# Side-chain changes in a minibinder against a Rieske domain-containing protein

The target is a Rieske domain-containing protein from Flavobacteriaceae.

Target sequence: MERKEFLRTLGAGAAFAVAFPCVQGCTKGPGLETEPVPTGVDFTIDLSGPDGDALSGNGDFIIRNYVVIARNLAGDFVAASQVCSHQQTPEVRFVESQGGIFQCATHGSQFAQDGTPLNSVTSNPLKIFQTALNGDQLRVFE

Starting binder sequence: QSIEERQAAEFSAMADRIAKEATLEELERERLELLAMVMNSSLSYERKREFHYLIEGRYRKRLRELLAAQ

Modelled complex:
């Protein structure tokens, strides 16, 4: 759907409402849905393209193939399973609190960048992936 | 190329327009339009989430640029 066709269909005020349901829909649907923890992970992010633009600031992250890929507050890349070790919901994000941590939105599980649990929601470590930067190519693997 | 791969390429290309927005008002409008287009697409829920964060990251980059120019 082209931008102009979307606006004609919904109008300016309705476009605002659609954007808000989009945010709510992103948070409503997946809280109880589970996914397997990703395995066999080996892929590359091209930092010279759109993904690199989305990772350009410290604290930025993207999600790809059920992996959270973040630029941490020191400017280094870290990667973790998007699938939480607590109850396998795909709701893990990178947040800047506590010097940069992984946090699951479902029940608030918190993990250090090495996967160590930081609160009592779960004692199960979060799966962490290796990163290797070669030029503009960021490899994410295990 | 699958239909999903074409949609993904189109959304990535449309997100490049965020890098060129000259005002905060245009930037906010374009961000909301792109998010809405992604959510109304035929992409899977997880692909829509991937684009949500991609669009937000491109938005944050441009916002930093515009604020630094003040």
């Amino acid at each position: 759907m082209e931008r102009k066709e979307f606006l004609r269909t919904l109008g300016a005020g309705a476009a605002f409402a659609v954007a808000f349901p989009c945010v709510q829909g992103c948070t409503k649907g997946p809280g109880l849905e589970t996914e397997p923890v990703p395995t066999g992970v080996d892929f590359t992010i091209d930092l010279s393209g759109p993904d690199g633009d989305a990772l350009s600031g410290n604290g930025d992250f993207i999600i790809r193939n059920y992996v959270v890929i973040a630029r941490n507050l020191a400017g280094d890349f870290v990667a973790a399973s998007q699938v939480c070790s607590h109850q396998q919901t795909p709701e893990v994000r990178f947040v800047e609190s506590q010097g940069g941590i992984f946090q699951c939105a479902t029940h608030g599980s918190q993990f250090a960048q090495d996967g160590t649990p930081l609160n009592s929601v779960t004692s199960n470590p979060l799966k962490i992936f290796q990163t290797a930067l070669n030029g503009d190519q960021l490899r994410v693997f295990e | 190329q699958s239909i999903e791969e074409r949609q993904a390429a189109e959304f990535s290309a449309m997100a490049d327009r965020i890098a060129k927005e000259a005002t905060l008002e245009e930037l906010e409008r374009e961000r909301l339009e792109l998010l809405a287009m992604v959510m109304n697409s035929s992409l899977s829920y997880e692909r829509k989430r991937e684009f949500h964060y991609l669009i937000e990251g491109r938005y944050r980059k441009r916002l930093r640029e515009l604020l630094a120019a003040q």

All structures and binding outcomes here are computed predictions, and none has been measured.

## Around the target's Arg3, Phe6 and Glu91

Trial 1 gives the binder glutamine in place of Arg17 and lysine in place of Ala36. In the starting design, Arg17 on helix 1 lies near the like-charged target Arg3, and Ala36 on helix 2 rests against target Phe6. The pair is predicted to be deleterious, so the start remains the parent, the best design so far on which each trial builds. The variant cannot be placed reliably on the target. A charge beside an aromatic ring may cost more than relieving the repulsion gains, but neither change is tested alone.

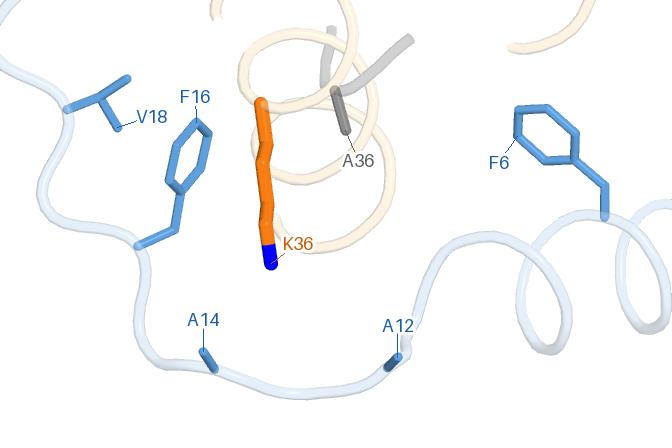
Lysine (new, orange) in place of Ala36 (old, gray), with target residues including Phe6 and Phe16 in blue. Only one of the repeated predictions is pictured each time, with dashes for its possible hydrogen bonds; the text follows the consensus of the predictions, so the two can differ.

Trial 2 moves to helix 3, with lysine in place of Arg49 and arginine in place of Glu50. Arg49 forms a salt bridge with target Glu91 and a hydrogen bond to the Pro90 backbone. Glu50 touches target Ile63, pairs with target Arg64 and bonds to the Asn65 backbone. The modelled interface deteriorates, leaving no dependable arrangement to inspect. Turning an acid into a base next to a target arginine is one plausible cause.

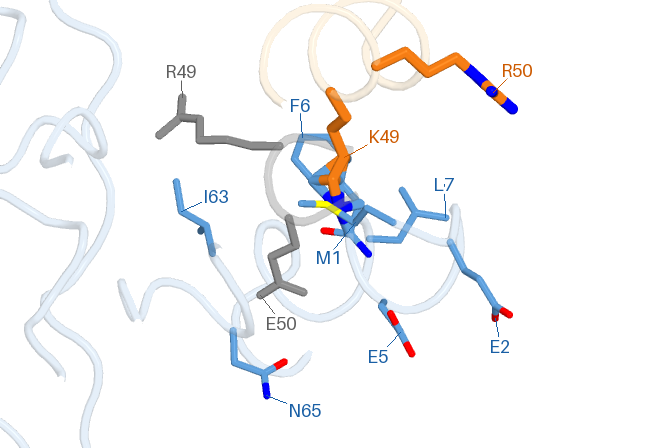
Lysine in place of Arg49 and arginine in place of Glu50, with target residues including Phe6, Ile63 and Asn65.

Trial 3 puts isoleucine in place of Arg49, removing the charged group that engages target Pro90 and Glu91. This is predicted to be strongly beneficial, and the variant becomes the parent. Ile49 only grazes target Ile63, Gln82, Pro90, Glu91 and Arg93, but the binder shifts. Its Tyr45 now hydrogen-bonds to target Glu91, its Tyr53 lies against target Arg93, and its Arg47 escapes the like charge of target Arg64. The gain probably comes from a compact side chain letting the whole helix settle differently.

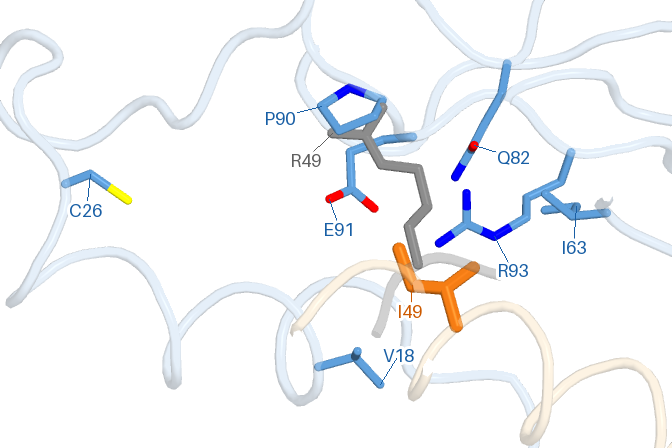
Isoleucine in place of Arg49, with target Ile63, Gln82, Pro90, Glu91 and Arg93.

## Along binder helices 2 and 3

Trial 4 tries phenylalanine in place of Leu35 on helix 2 and glutamate in place of Lys48 on helix 3. Neither old residue touches the target consistently. The predicted effect is deleterious. Phe35 reaches target Phe16 while Glu48 finds no partner, and the binder moves so that its Arg60 stops packing against target Asp60. The new aromatic contact may not repay that displacement.

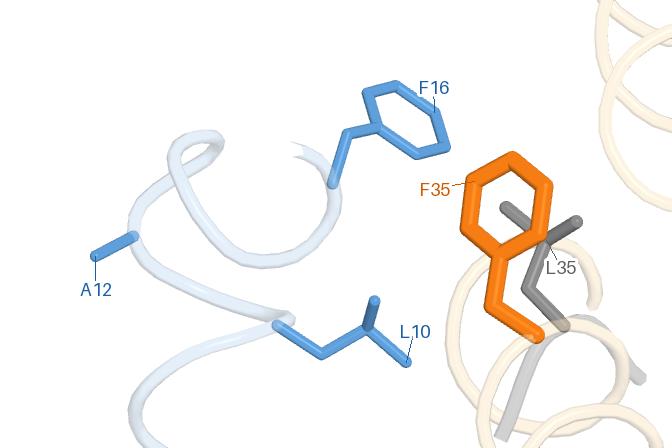
Phenylalanine in place of Leu35, with target Leu10, Ala12 and Phe16.

In trial 5, helix 3 receives tyrosine in place of Glu50, which touches target Ile63, and asparagine in place of Lys61, which lies against target Asp53 and Ser56. The modelled interface deteriorates sharply, and the binder's placement becomes uncertain. The ring may be too bulky, or the short, neutral asparagine may be a poor partner for the aspartate.

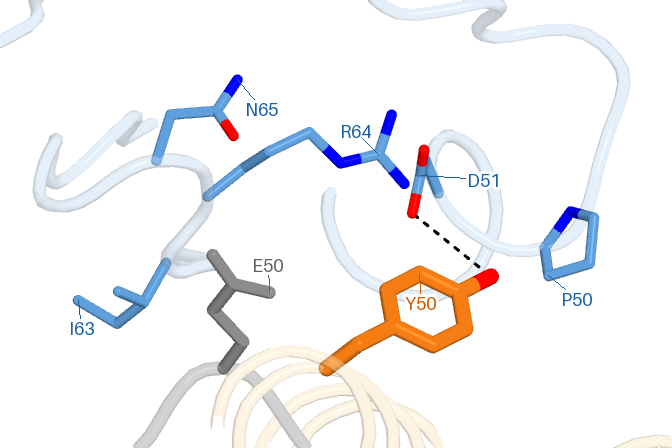
Tyrosine in place of Glu50, with target Pro50, Asp51, Ile63, Arg64 and Asn65.

Trial 6 has lysine in place of the binder's Arg64, which hydrogen-bonds to target Ser56 and forms a salt bridge with target Asp60 from late in helix 3. The change is predicted to be strongly deleterious, with no trustworthy model of the complex. Since the charge is preserved, the likely loss is arginine's reach and its branched guanidinium group, which can serve two partners at once.

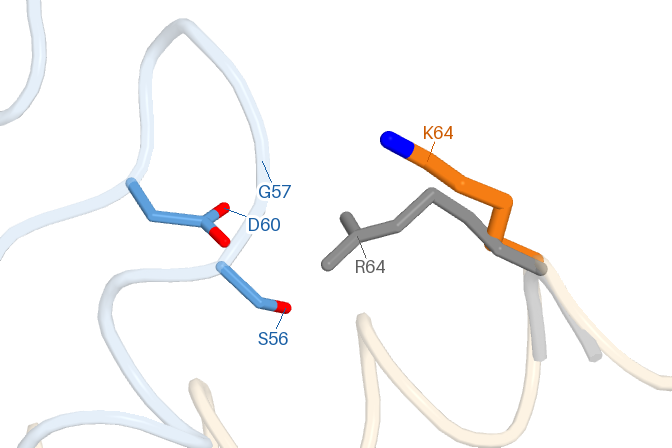
Lysine in place of binder Arg64, overlaid on the parent's pose, with target Ser56, Gly57 and Asp60.

Trial 7 combines aspartate in place of Leu32 with glutamine in place of Glu46. Leu32 on helix 2 has no stable partner, while Glu46, early in helix 3, touches target Tyr66 and hydrogen-bonds to target Gln82. The modelled interface improves, and both changes are carried forward. Gln46 keeps the same contacts and Asp32 makes no lasting ones, but a shift brings binder Met39, Tyr45 and Ile49 onto target Phe20. A neutral amide may be cheaper to bury than a carboxylate, though the credit cannot be divided here.

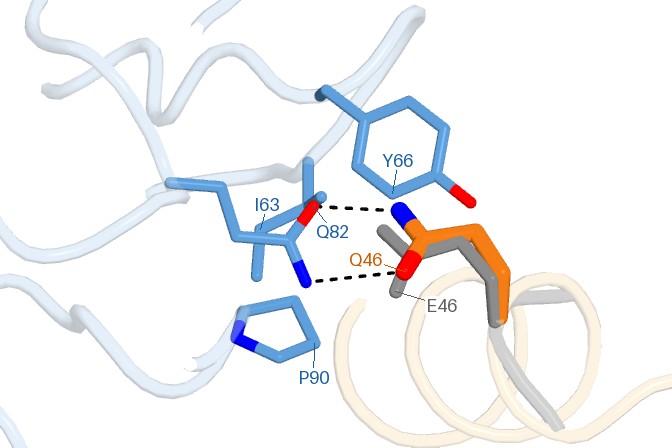
Glutamine in place of Glu46, with the old binder overlaid on the new pose beside target Ile63, Tyr66, Gln82 and Pro90.

## Facing the target's N-terminal region

Trial 8 introduces threonine in place of Arg31 and phenylalanine in place of Lys48. In this parent, Arg31 on helix 2 brushes target Phe16 and Val18, and Lys48 rests on target Phe20. Together they are predicted to be beneficial, giving a new parent. Thr31 sits against target Arg3 and Phe48 against target Cys22 and Lys28, while binder Met39 trades target Phe20 for Cys22 and Cys26. A small, neutral residue plausibly lets Arg3 approach where another arginine would repel it.

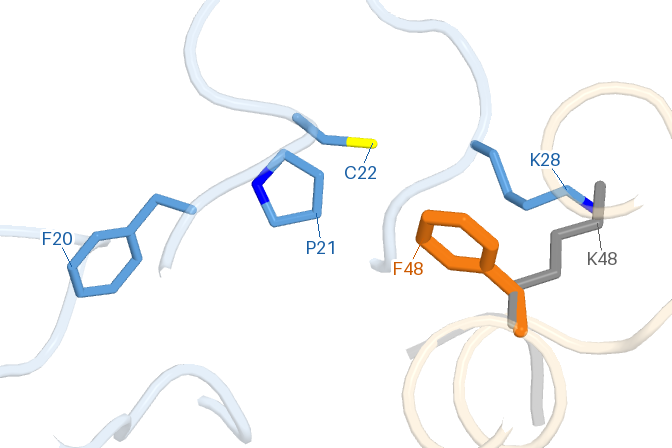
Phenylalanine in place of Lys48, with target Phe20, Pro21, Cys22 and Lys28.

Trial 9 puts arginine back in place of Thr31, the new neighbour of target Arg3. The modelled interface deteriorates greatly. Arg31 holds no steady contact, and the binder moves, losing backbone hydrogen bonds to target Lys28. This single change shows that threonine matters to the prediction in this parent, perhaps through both size and neutrality.

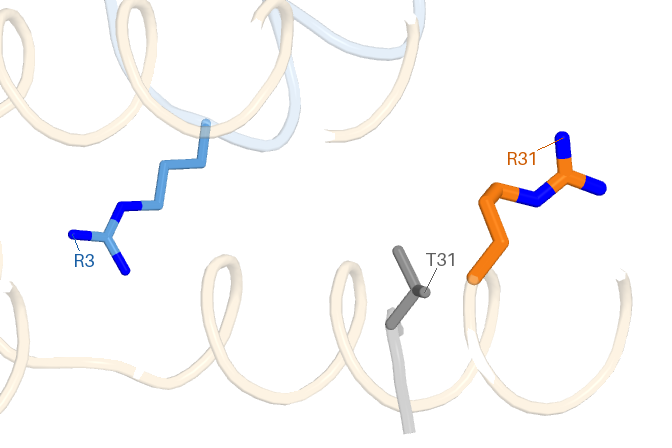
Arginine in place of Thr31, with target Arg3.

## The target's surface from Pro50 to Ile63

Trial 10 uses glycine in place of Glu50, still against target Ile63, and proline in place of Arg60, which pairs with target Asp60. The result is predicted to be strongly deleterious, and no reliable placement emerges. Besides removing those side chains, both changes probably destabilize helix 3: glycine adds flexibility, and proline lacks the backbone NH needed for a helical hydrogen bond.

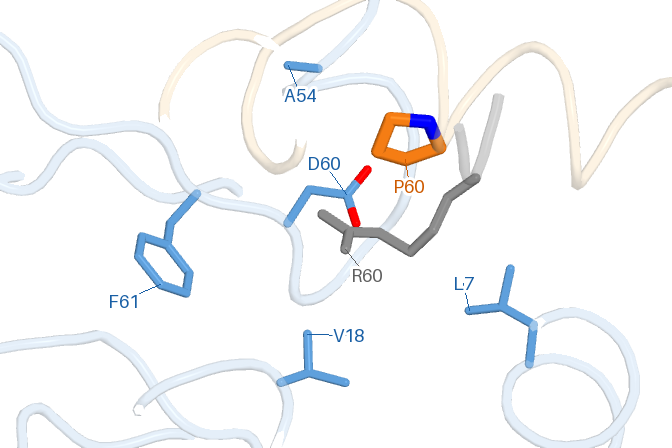
Proline in place of Arg60, overlaid on the parent's pose, with target residues including Asp60 and Phe61.

Trial 11 places tyrosine in place of both Leu54 and Arg58 on helix 3. Each old residue touches target Pro50, and Arg58 also forms a salt bridge with target Asp53. The modelled interface deteriorates severely. Both rings contact target Pro50 and Ala54, and Tyr58 touches Asp53 without matching its charge. Binder Ile49 also leaves target Ile63. The extra packing apparently fails to cover these losses, although either tyrosine could be responsible.

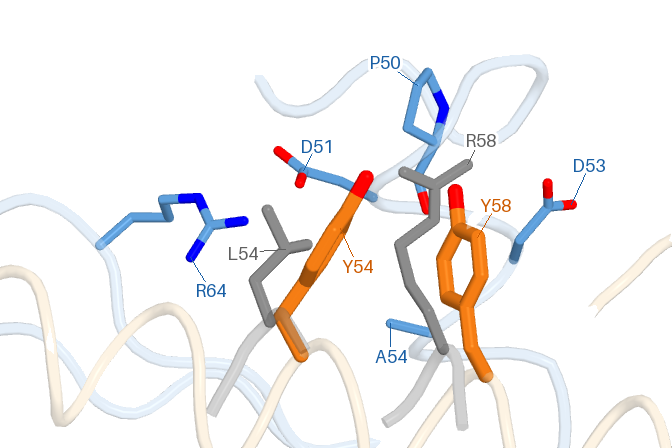
Tyrosines in place of Leu54 and Arg58, with target Pro50, Asp51, Asp53, Ala54 and Arg64.

Trial 12 pairs arginine in place of Thr31, beside target Arg3, with tryptophan in place of Leu54, beside target Pro50. The combination is predicted to be neutral, so the parent stays. Arg31 again lacks a partner, but Trp54 covers target Pro50, Asp51 and Ala54, with hydrogen bonds to Asp51 and the Pro50 backbone. Because Arg31 alone is so costly in trial 9, tryptophan appears to be making up the difference.

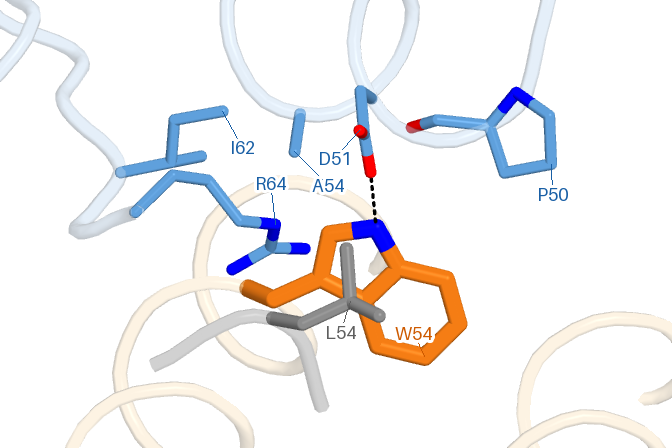
Tryptophan in place of Leu54, with target Pro50, Asp51, Ala54, Ile62 and Arg64.

Trial 13 takes tryptophan in place of Leu54 together with lysine in place of Phe48. The leucine touches target Pro50, and the phenylalanine touches target Cys22 and Lys28. The modelled interface improves, making this the parent. Trp54 again spans target Pro50, Asp51 and Ala54 and hydrogen-bonds to Asp51. Lys48 has no regular contact, and binder Met39 returns to target Phe20. The indole likely suits this patch by offering a flat face to proline and an NH to aspartate, while Phe48 seems dispensable.

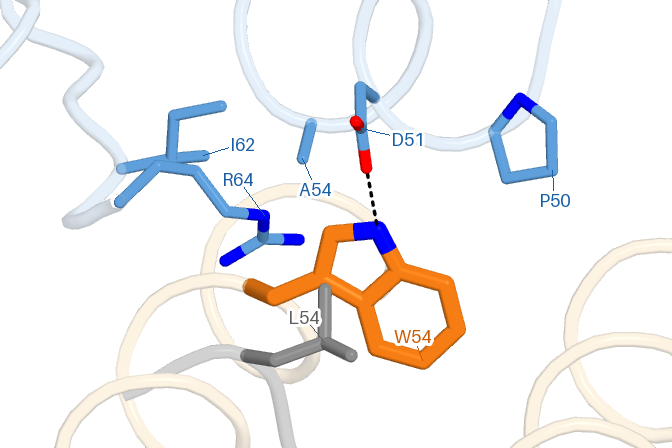
Tryptophan in place of Leu54, shown among target residues including Pro50, Asp51 and Ala54.

## Near the target's Arg3, Phe20 and Asp53

Trial 14 tests glutamate in place of Asp32, which by now lies against target Arg3, forming a salt bridge and a hydrogen bond to its backbone. The predicted effect is neutral, and the change is not kept. The binder shifts, bringing its Glu32, Thr31 and Leu35 onto target Phe16. That packing may offset the lost Arg3 contacts.

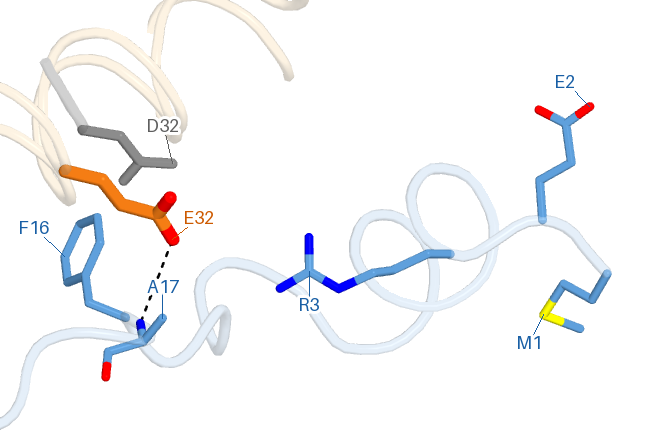
Glutamate in place of Asp32, with target residues including Arg3 and Phe16.

Trial 15 has proline in place of Thr23, a loop residue without a steady target contact, and tyrosine in place of His52, which meets target Phe6, Phe16 and Phe20 from helix 3. The modelled interface is about as good as before, so the parent stands. Pro23 stays out of contact, while Tyr52 touches target Phe6 and Leu7 and bonds to the Arg3 backbone. This looks like an even exchange of contacts.

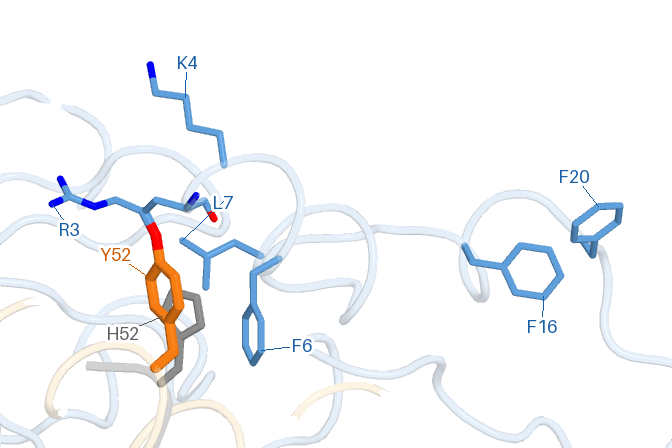
Tyrosine in place of His52, with target residues including Arg3, Phe6, Leu7, Phe16 and Phe20.

Trial 16 shortens a helix 2 acid that touches target Arg3, with aspartate in place of Glu28. It is predicted to be neutral and is left behind. Asp28 contacts target Lys4 and hydrogen-bonds to Arg3 through its own backbone. Either acid seems acceptable beside these basic residues.

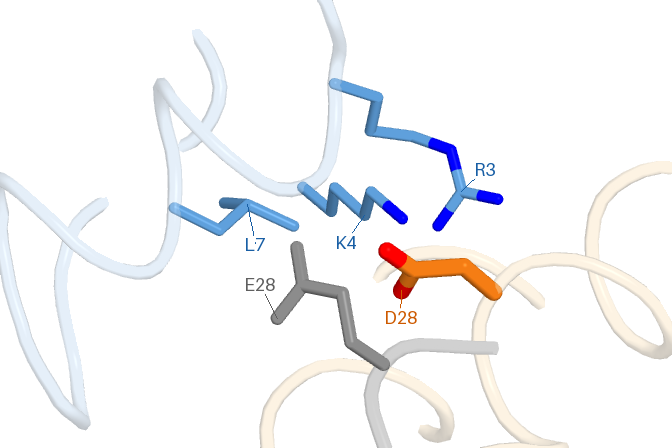
Aspartate in place of Glu28, with target Arg3, Lys4 and Leu7.

Trial 17 brings alanine in place of Met39, which rests on target Phe20, and arginine in place of Lys61, which forms a salt bridge with target Asp53. The modelled interface neither improves nor deteriorates appreciably, and the parent is retained. Ala39 loses the contact, whereas Arg61 keeps the bridge and also reaches target Ser56. Both changes may be harmless, or their effects may cancel.

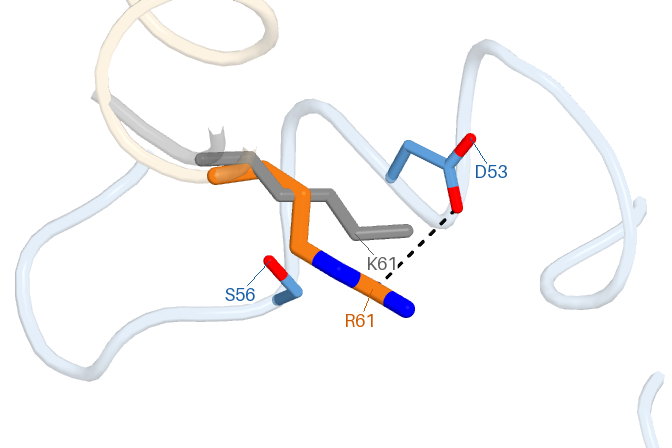
Arginine in place of Lys61, with target Asp53 and Ser56.

Trial 18 puts alanine in place of Asp32, removing the carboxylate that engages target Arg3. This is predicted to be neutral, leaving the parent as it is. Ala32 makes no lasting contact, but binder Leu35 and Glu56 settle onto target Phe16. As in trial 14, the salt bridge appears replaceable by packing nearby.

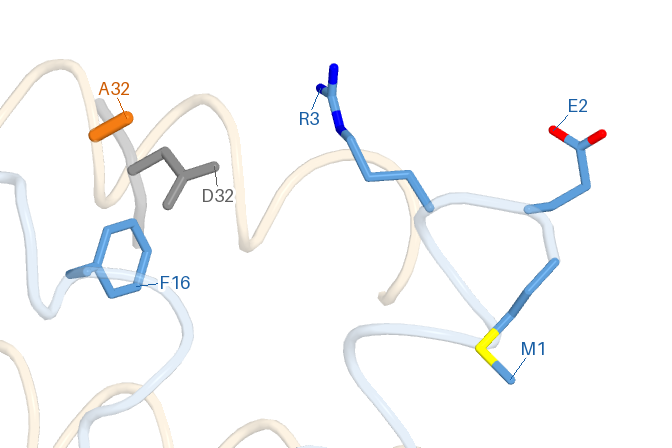
Alanine in place of Asp32, with target Met1, Glu2, Arg3 and Phe16.

Trial 19 combines proline in place of Asp16, which skims target Pro50 from helix 1, with alanine in place of Lys61, the partner of target Asp53. The modelled interface deteriorates sharply. Pro16 has no stable contact, Ala61 hardly reaches target Asp53 and Ser56, and binder Trp54 loses its packing against target Asp51 and Ala54. The missing salt bridge, a distorted helix 1 or both could explain it.

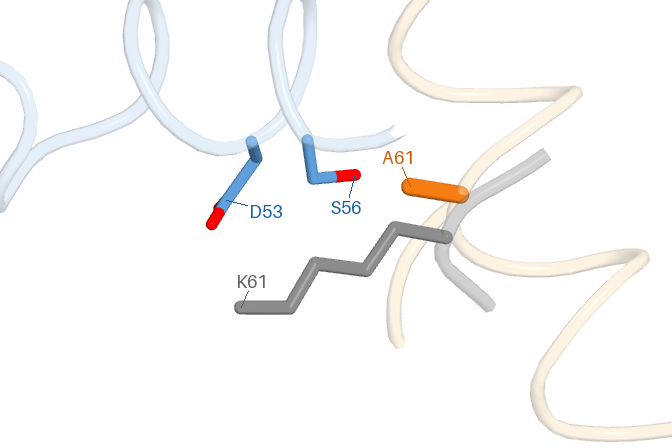
Alanine in place of Lys61, with target Asp53 and Ser56.

## The interface as a whole

The best design comes from trial 13 and is predicted to be far better than the start. It differs by Thr31, Asp32, Gln46, Ile49 and Trp54.

Final binder sequence: QSIEERQAAEFSAMADRIAKEATLEELERETDELLAMVMNSSLSYQRKIEFHYWIEGRYRKRLRELLAAQ

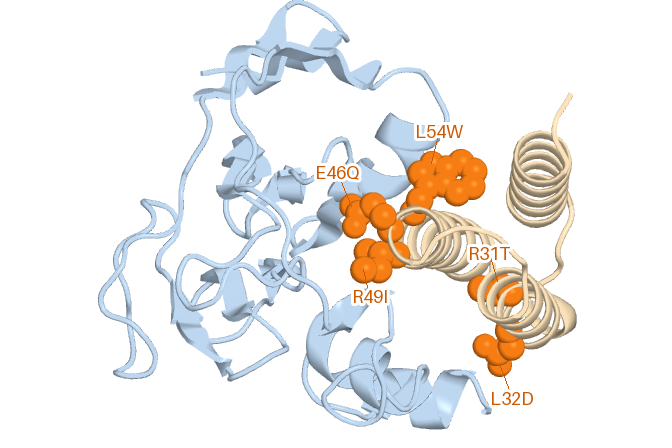
The final complex, with the target in pale blue, the binder in pale orange and side chains that differ from the start as orange spheres.

The predictions favor an interface carried mainly by binder helix 3. The clearest preferences are compact, hydrophobic isoleucine at 49, tryptophan at 54 over target Pro50 and Asp51, and arginine rather than lysine at 64 near target Ser56. Paired changes give weaker support to a neutral amide at 46, glutamate at 50, and basic residues at 58, 60 and 61 near target Asp53 and Asp60. Binder Tyr45 and Tyr53 also supply packing and hydrogen bonds, but are never varied.

On helix 2, the predictions favor small, neutral threonine at 31 beside target Arg3. They are more relaxed at binder positions 28 and 32, where one contact can replace another. They argue against arginine at 31 or 49 and, less directly, against glycine or proline within helices and removing the positive charges that face the target's aspartates.